A minibinder against Arabidopsis peptide methionine sulfoxide reductase B3

The starting design was a 93-residue minibinder that laid its strands and loops across a loop-rich face of peptide methionine sulfoxide reductase B3 from Arabidopsis thaliana. Every structure and outcome here reflects a model's prediction, and none was measured at the bench.

Target sequence: DSICLSSGVASTVAMAAPGSVQKGDEEWRAILSPEQFRILRQKGTEYPGTGEYVNFDKEGVYGCVGCNAPLYKSTTKFNAGCGWPAFFEGIPGAITRTTDPDGRRIEINCATCGGHLGHVFKGEGFATPTDERHCVNSVSLKFTPAASSL

Starting binder: PLKKLEVTLKDGRIVFIIKEKSDFNPDEESYVVYYNPEDPNKLQGFAVRIINGKQKVMPTLGMEPPPGVDADEVAKEIFDNEEIKKKIKEKFQ

Folding the sequences together gives this model.
Amino acid sequence: DSICLSSGVASTVAMAAPGSVQKGDEEWRAILSPEQFRILRQKGTEYPGTGEYVNFDKEGVYGCVGCNAPLYKSTTKFNAGCGWPAFFEGIPGAITRTTDPDGRRIEINCATCGGHLGHVFKGEGFATPTDERHCVNSVSLKFTPAASSL
Amino acid sequence: PLKKLEVTLKDGRIVFIIKEKSDFNPDEESYVVYYNPEDPNKLQGFAVRIINGKQKVMPTLGMEPPPGVDADEVAKEIFDNEEIKKKIKEKFQ
């Protein structure tokens, strides 16, 4: 299936195929800042409270900073108090999950390019539809505002 | 610029505290407590929700408490201490 998103966000339209963007490290370094590369490709973590989107509340879509795949709608963002942006749900098909090597946490990645986003936690009792917290590095994301957001 | 409060714990370790926004309970306060702020590869810490005086430690995206440190006990040392609570209130209003 191809994605046909002419001007908006569609929750039922198929996204780019998983793994469809693959680049070597030097190609990624050519388009990512050093900090973006450290976080998105090398699984780094930004300092708590410092990210552009921690307290950001504009309407729109958060995409992968590396490949521009849509990842989260602003309607799923909430303030969890954790020091990083939090979302209770990814756009269908946009997010993959991988258990960390030590078995303690579940890493979340952009399904399209494999970029590191952060971790997801379940069952914490937040009053959201999913009771999940996708805790995501701001540096891994690029926000696109909704049309006419003035 | 992020407001942060430096606190020296009873064991001599230094932590930094930041206050974060939370959406769900009007009486809720949310904080991040972290160590070693100069090196992102040594960043250790945890998050704390305080709801009606009850503390709940939460995991964070990429930080863990230092080995051998009980985050619940450190949170009590910070948020049950009246002198530290006063500093927190003054810093974060």
């Amino acid at each position: 299936d191809s994605i046909c998103l002419s001007s908006g966000v569609a929750s039922t339209v198929a996204m780019a195929a998983p793994g469809s963007v693959q680049k070597g490290d030097e190609e990624w370094r050519a388009i990512l800042s050093p900090e973006q590369f450290r976080i998105l490709r090398q699984k780094g973590t930004e300092y708590p409270g410092t990210g552009e989107y921690v307290n950001f509340d504009k309407e729109g879509v958060y995409g992968c900073v590396g490949c521009n795949a849509p990842l989260y709608k602003s309607t799923t963002k909430f303030n969890a108090g954790c020091g990083w942006p939090a979302f209770f749900e990814g756009i269908p098909g946009a997010i993959t999950r991988t258990t960390d090597p030590d078995g303690r946490r579940i890493e979340i990645n952009c399904a399209t390019c494999g970029g590191h986003l952060g971790h997801v936690f379940k069952g914490e009792g937040f009053a959201t539809p999913t009771d999940e917290r996708h805790c995501v590095n701001s540096v891994s994301l690029k926000f696109t505002p909704a049309a006419s957001s003035l | 610029p992020l407001k942060k409060l430096e606190v020296t714990l009873k064991d001599g370790r230094i932590v930094f505290i930041i206050k974060e926004k939370s959406d769900f309970n009007p009486d809720e306060e949310s904080y991040v407590v972290y160590y070693n702020p100069e090196d992102p590869n040594k960043l250790q810490g945890f998050a704390v929700r305080i709801i009606n005086g009850k503390q709940k430690v939460m995991p964070t995206l990429g930080m863990e408490p230092p080995p051998g440190v009980d985050a619940d006990e450190v949170a009590k040392e910070i948020f049950d201490n009246e002198e530290i609570k006063k500093k927190i209130k003054e810093k974060f209003q």

The binder's loop from E20 to F24 ran along target F78 to G83, hydrogen bonding through K21 and D23. Another binder loop set L61 among target W84, C135 and V136. Binder I18, V32 and Y34 gathered around target P48, while binder P40 and L43 leaned on target Y47. This was the first working design, and mutations were carried forward only when they improved the prediction.

L61I/M63F was predicted to be harmless. Binder I61 kept most of leucine's partners, though not target T45, and binder F63 covered target P48 and W84 as methionine had. These hydrophobic replacements apparently did much the same job.

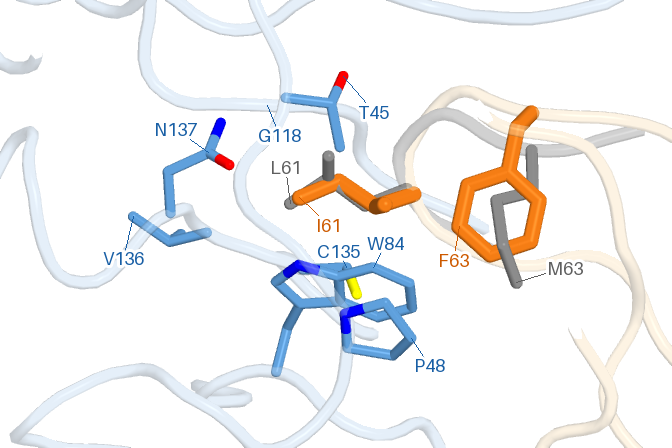
L61I/M63F near target P48, W84 and C135, with old side chains gray, new ones orange and target residues blue. These views use one predicted model apiece and draw its polar contacts as dashes; only those that persist from model to model count as bonds in the text.

I18L/S30N left the binder about as likely to bind, by the model. Binder position 18 still offered an aliphatic side chain to the ring of target P48, and position 30, still small and polar, stayed against target G81.

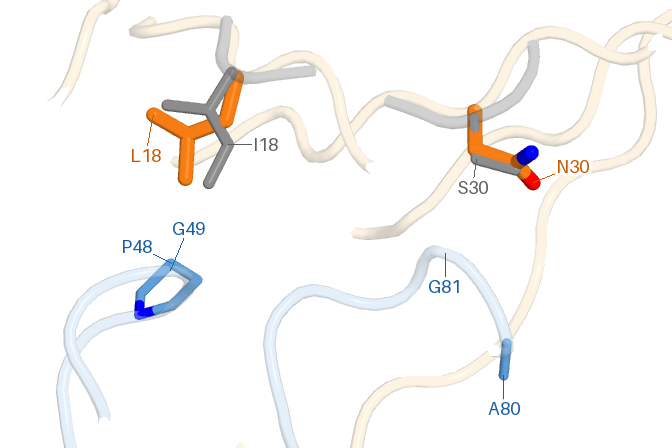
I18L/S30N with target P48, G49, A80 and G81.

F24Y/R49M also came out as harmless in the prediction. Binder Y24 retained the aromatic ring's place among target F78, F126, A127 and T128. Binder M49 rested on target F126 as arginine had, suggesting that this contact did not need a charge.

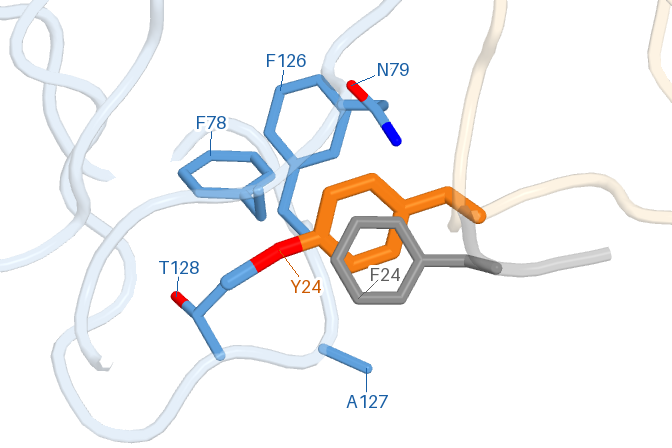
F24Y among target F78, F126, A127 and T128.

K21N/D23N was predicted to be harmful. Binder N21 kept its backbone hydrogen bond to target G81 and gained a bond to target N55. Binder N23, however, merely lay against target N79, where aspartate had hydrogen bonded to both backbone and side chain. Losing that network was a plausible cause, although the mutations were not separated.

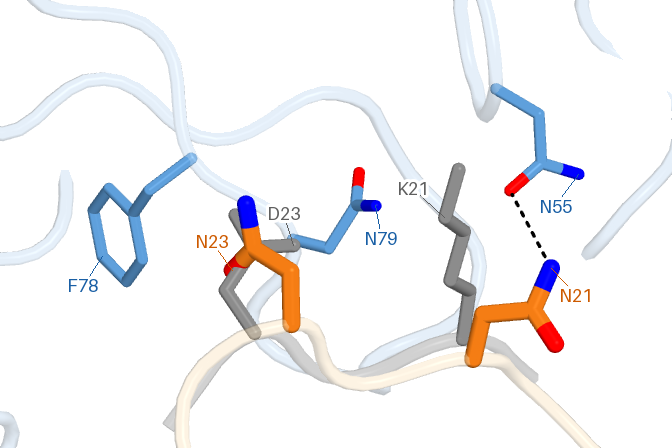
K21N/D23N beside target N55, F78 and N79.

With K21Q/D23L, the model judged binding less likely. Both positions lost their hydrogen bonds, leaving binder Q21 grazing target N55 and binder L23 grazing target N79. Binder F24 also came away from target F78, F126 and A127. A leucine side chain cannot accept hydrogen bonds as aspartate does, which may have helped unseat the loop.

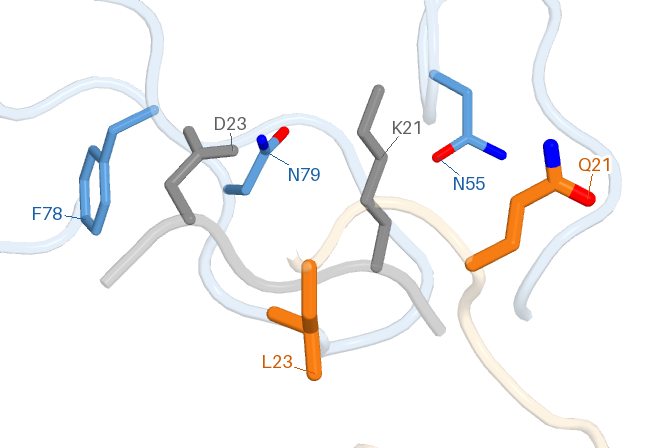
K21Q/D23L beside target N55, F78 and N79.

The prediction for S22Y/P37R was neutral. Binder Y22 settled on target A80 and F126, where serine had only brushed the surface. Binder R37 preserved the hydrogen bond to target Y47, which used the binder's backbone and so need not depend on proline. Elsewhere, binder L61 lost its backbone hydrogen bonds.

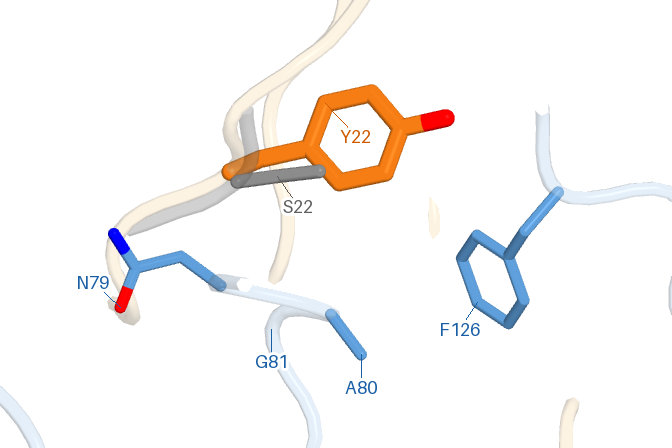
S22Y near target N79, A80, G81 and F126.

R49F made the design less likely to bind, by the model. The ring kept arginine's contact with target F126 and also reached target G81, but binder S30, F24 and P59 lost touch with target G81, T128 and F121, respectively. A rigid ring may have disturbed its neighbours where flexible methionine had fitted.

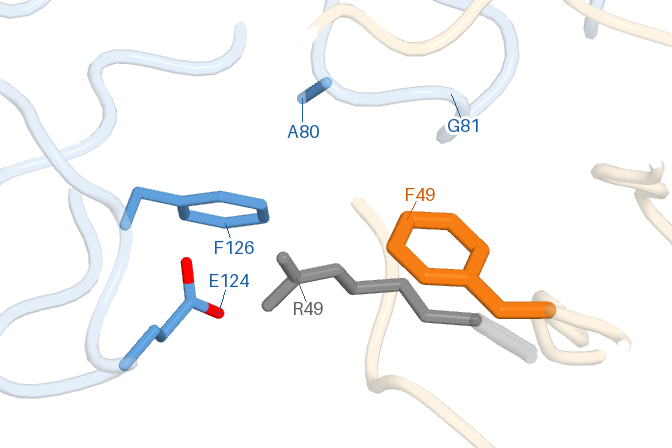
R49F with target A80, G81, E124 and F126.

F24I/V32W was predicted to be harmless. Binder I24 reached the same partners as phenylalanine, so aromaticity seemed optional there. Binder W32 added contact with target W84 and a hydrogen bond to the backbone of target C82. Losses elsewhere, including binder I18 against target P48, may have offset those gains.

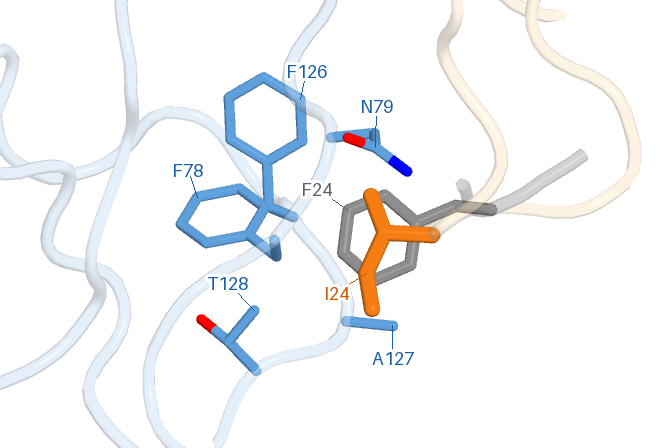
F24I among target F78, F126, A127 and T128.

L61A was predicted to be helpful and became the working design. Alanine kept contact with target W84 and C135 and the backbone hydrogen bond to target H119, while giving up target T45, G118, V136, N137 and the bond to R105. The lost contacts did not explain the gain. Perhaps a methyl group let the loop sit more comfortably than either leucine or isoleucine did.

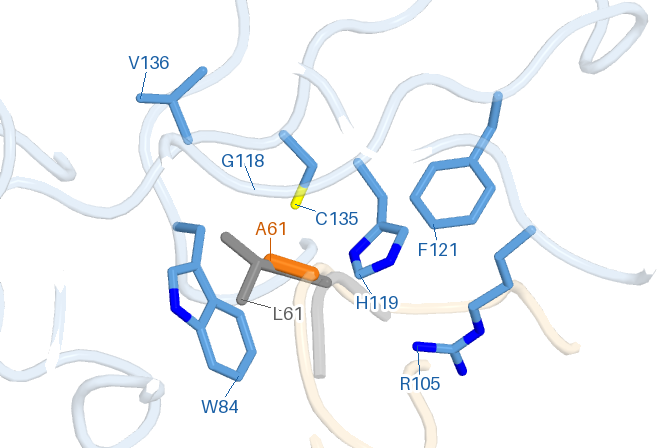
L61A near target W84, H119, C135 and V136.

Added to that design, P1Q/L43I was harmful in the prediction. Binder position 1 had no lasting contact before or after. Binder I43 kept target Y47 and added P48, yet binder A47, K56 and M58 lost contacts elsewhere. Branching nearer the backbone may have shifted the fit, but neither mutation was tested alone.

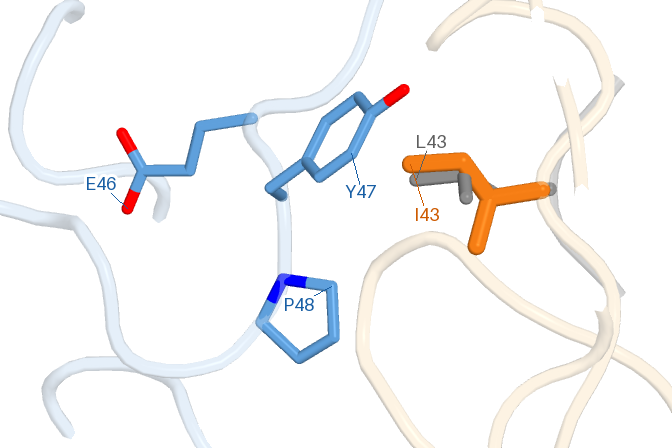
L43I beside target E46, Y47 and P48.

E38W made binding neither more nor less likely, by the model. Glutamate had only skimmed target Y47, and binder W38 now hydrogen bonded to it through the backbone. The large ring itself found no steady surface to cover.

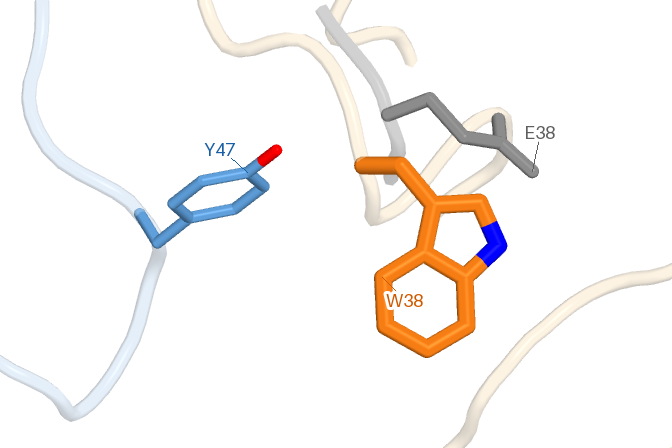
E38W beside target Y47.

R49A was predicted to be harmless. Shortening the binder side chain removed its contact with target F126, which therefore seemed dispensable. With methionine and alanine both tolerated, the earlier trouble with phenylalanine looked more like poor fit than a need for arginine.

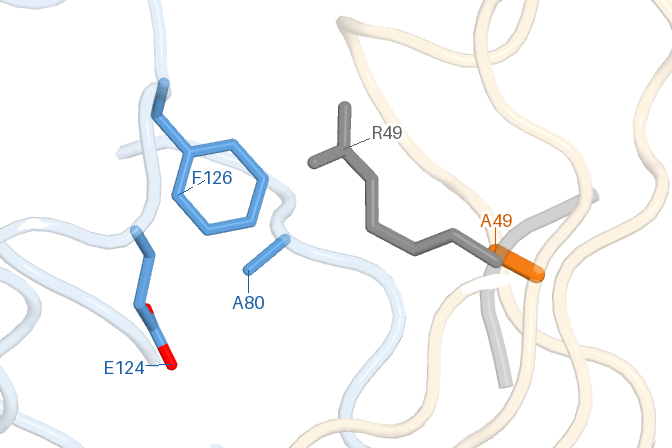
R49A with target A80, E124 and F126.

The model rated L43I/E64D less likely to bind. The shorter binder D64 formed its salt bridge with target R105 instead of R104 and stayed near the like charge of target D102. Binder I43 again reached target P48, while binder P40 left target R38 and Y47. Both L43I designs also separated binder M58 from target F126, casting suspicion on the shared mutation without isolating it.

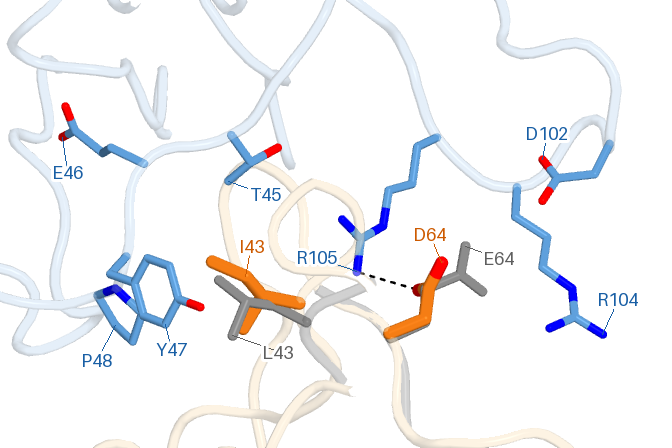
L43I/E64D with target Y47, P48, D102, R104 and R105.

L2Q/N41G was predicted to be harmful. Binder Q2 added a hydrogen bond to the backbone of target G49, but glycine removed the bond from binder N41 to target R38. Binder P40 also stopped resting on target R38 and Y47. A more flexible loop with a missing anchor was one possible explanation.

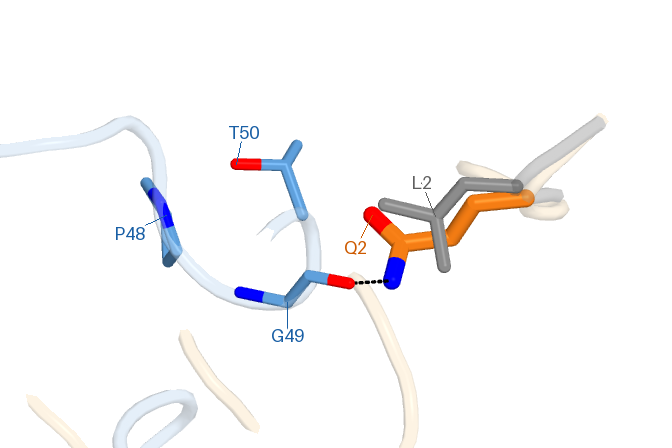
L2Q near target P48, G49 and T50.

For I18F, the predicted effect was neutral, so the working design still carried only L61A. The larger ring extended from target P48 to G49, but binder P40 lost its snug fit against target R38 and Y47. Contacts seemed to have been redistributed with no net benefit.

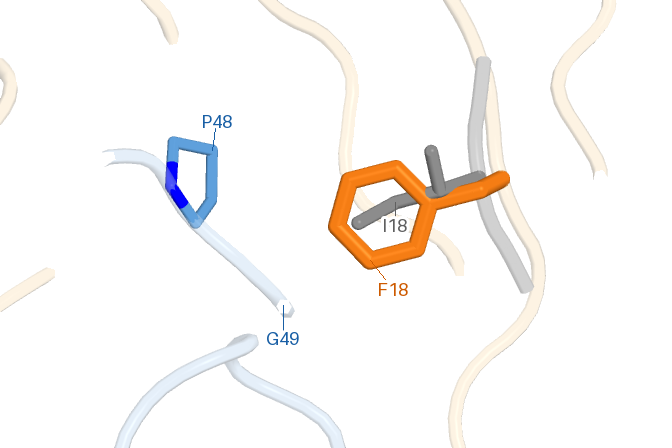
I18F beside target P48 and G49.

Q55K was predicted to be slightly helpful and was kept. Neither side chain at this binder strand position touched the target steadily, so the contacts offered no explanation.

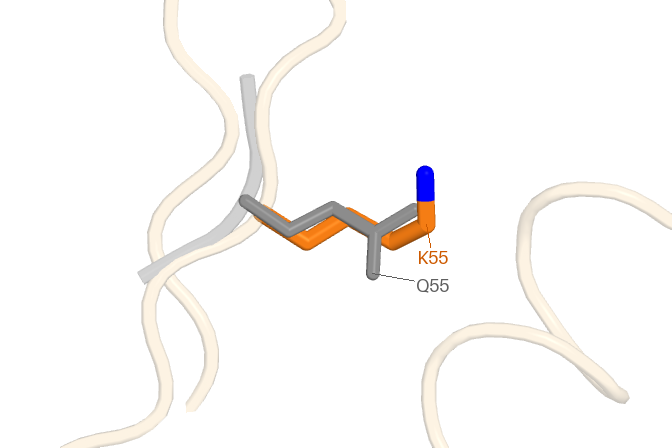
Q55K, with no target residue close enough to be drawn.

T8K/P65V made binding slightly more likely, by the model, and both mutations joined the working design. Binder positions 8, in a strand, and 65, in a loop, lacked lasting target contacts before and after. Binder E64 came near the like charge of target D100, which did not account for an improvement.

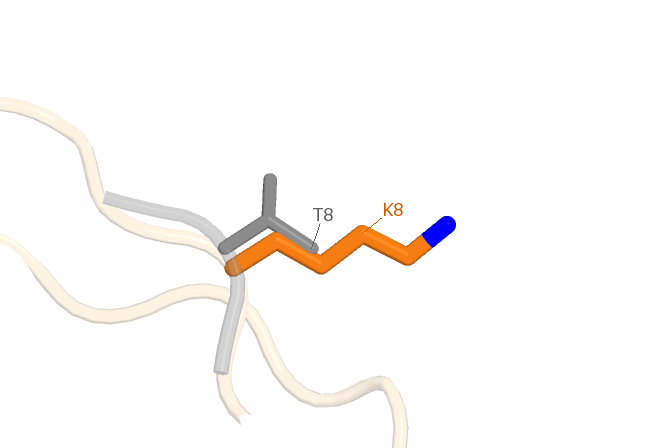
T8K, with no target residue close enough to be drawn.

E20S/K21Q was predicted to be helpful and was carried forward. Glutamate had rested on target G81 and G83, whereas the smaller binder S20 hydrogen bonded to the backbone of G81. Binder Q21 kept its own backbone bond to that glycine and its contact with target N79, and added target N55. Serine plausibly suited the exposed glycine backbone, though the credit belonged to the pair. The result also pointed to D23L as the likelier problem in the earlier K21Q design.

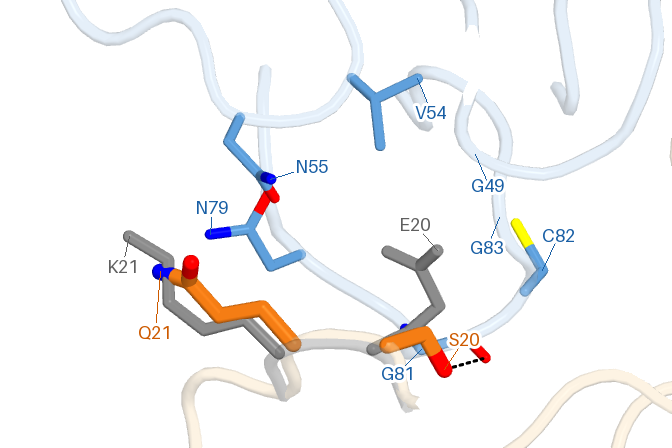
E20S/K21Q with target N55, N79, G81 and G83.

S22Q left the design far less likely to bind, by the model, and was discarded. Like serine, glutamine made only glancing contact, now with target N55 and N79. However, binder Q21 and D23 lost their backbone-to-backbone hydrogen bonds with target G81 and N79, suggesting that the loop had slipped. Size alone seemed an unlikely cause, since tyrosine had been tolerated here in an earlier background.

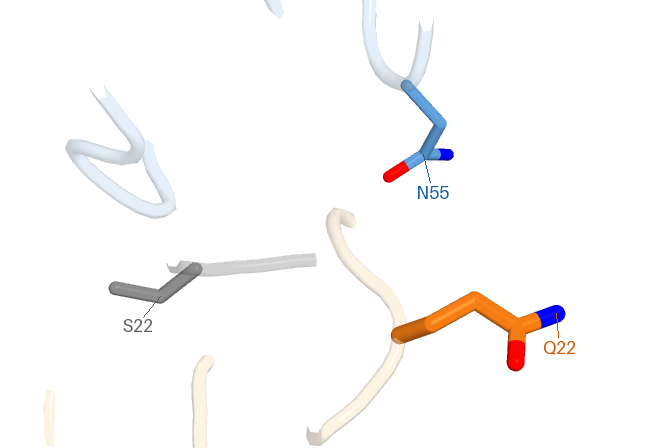
S22Q near target N55, with the old binder laid onto the new pose.

The best design overall carried T8K/E20S/K21Q/Q55K/L61A/P65V. By the model it was far more likely to bind than the start, and its interface was predicted with confidence.

Final binder: PLKKLEVKLKDGRIVFIIKSQSDFNPDEESYVVYYNPEDPNKLQGFAVRIINGKKKVMPTAGMEVPPGVDADEVAKEIFDNEEIKKKIKEKFQ

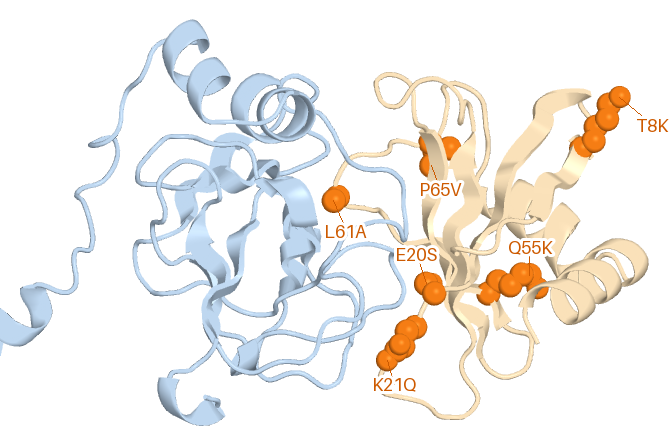
The final complex, with the target pale blue, the binder pale orange and side chains that differ from the start as orange spheres.

Against this target, the predictions favored a binder loop hydrogen bonded to the backbone of target N79 and G81. It did best with small, polar S20, neutral Q21, and S22 and D23 retained. Next to it, binder position 24 suited a sizeable hydrophobic or aromatic side chain against target F78 and F126. At target W84 and C135, a small residue was preferred at binder position 61, with hydrophobic support from position 63. Nonpolar or aromatic binder residues at 18, 32 and 34 covered target P48, while binder P40, N41 and L43 held the patch at target R38 and Y47, and binder E64 paired with target R105.

The predictions argued against glutamine at binder position 22 and phenylalanine at 49. Less certainly, because the mutations came in pairs, they disfavored replacing binder D23, N41 or L43. Larger rings that added contacts brought no predicted gain, and the favored side chains were those that fitted while leaving the backbone pairing with target N79 and G81 intact.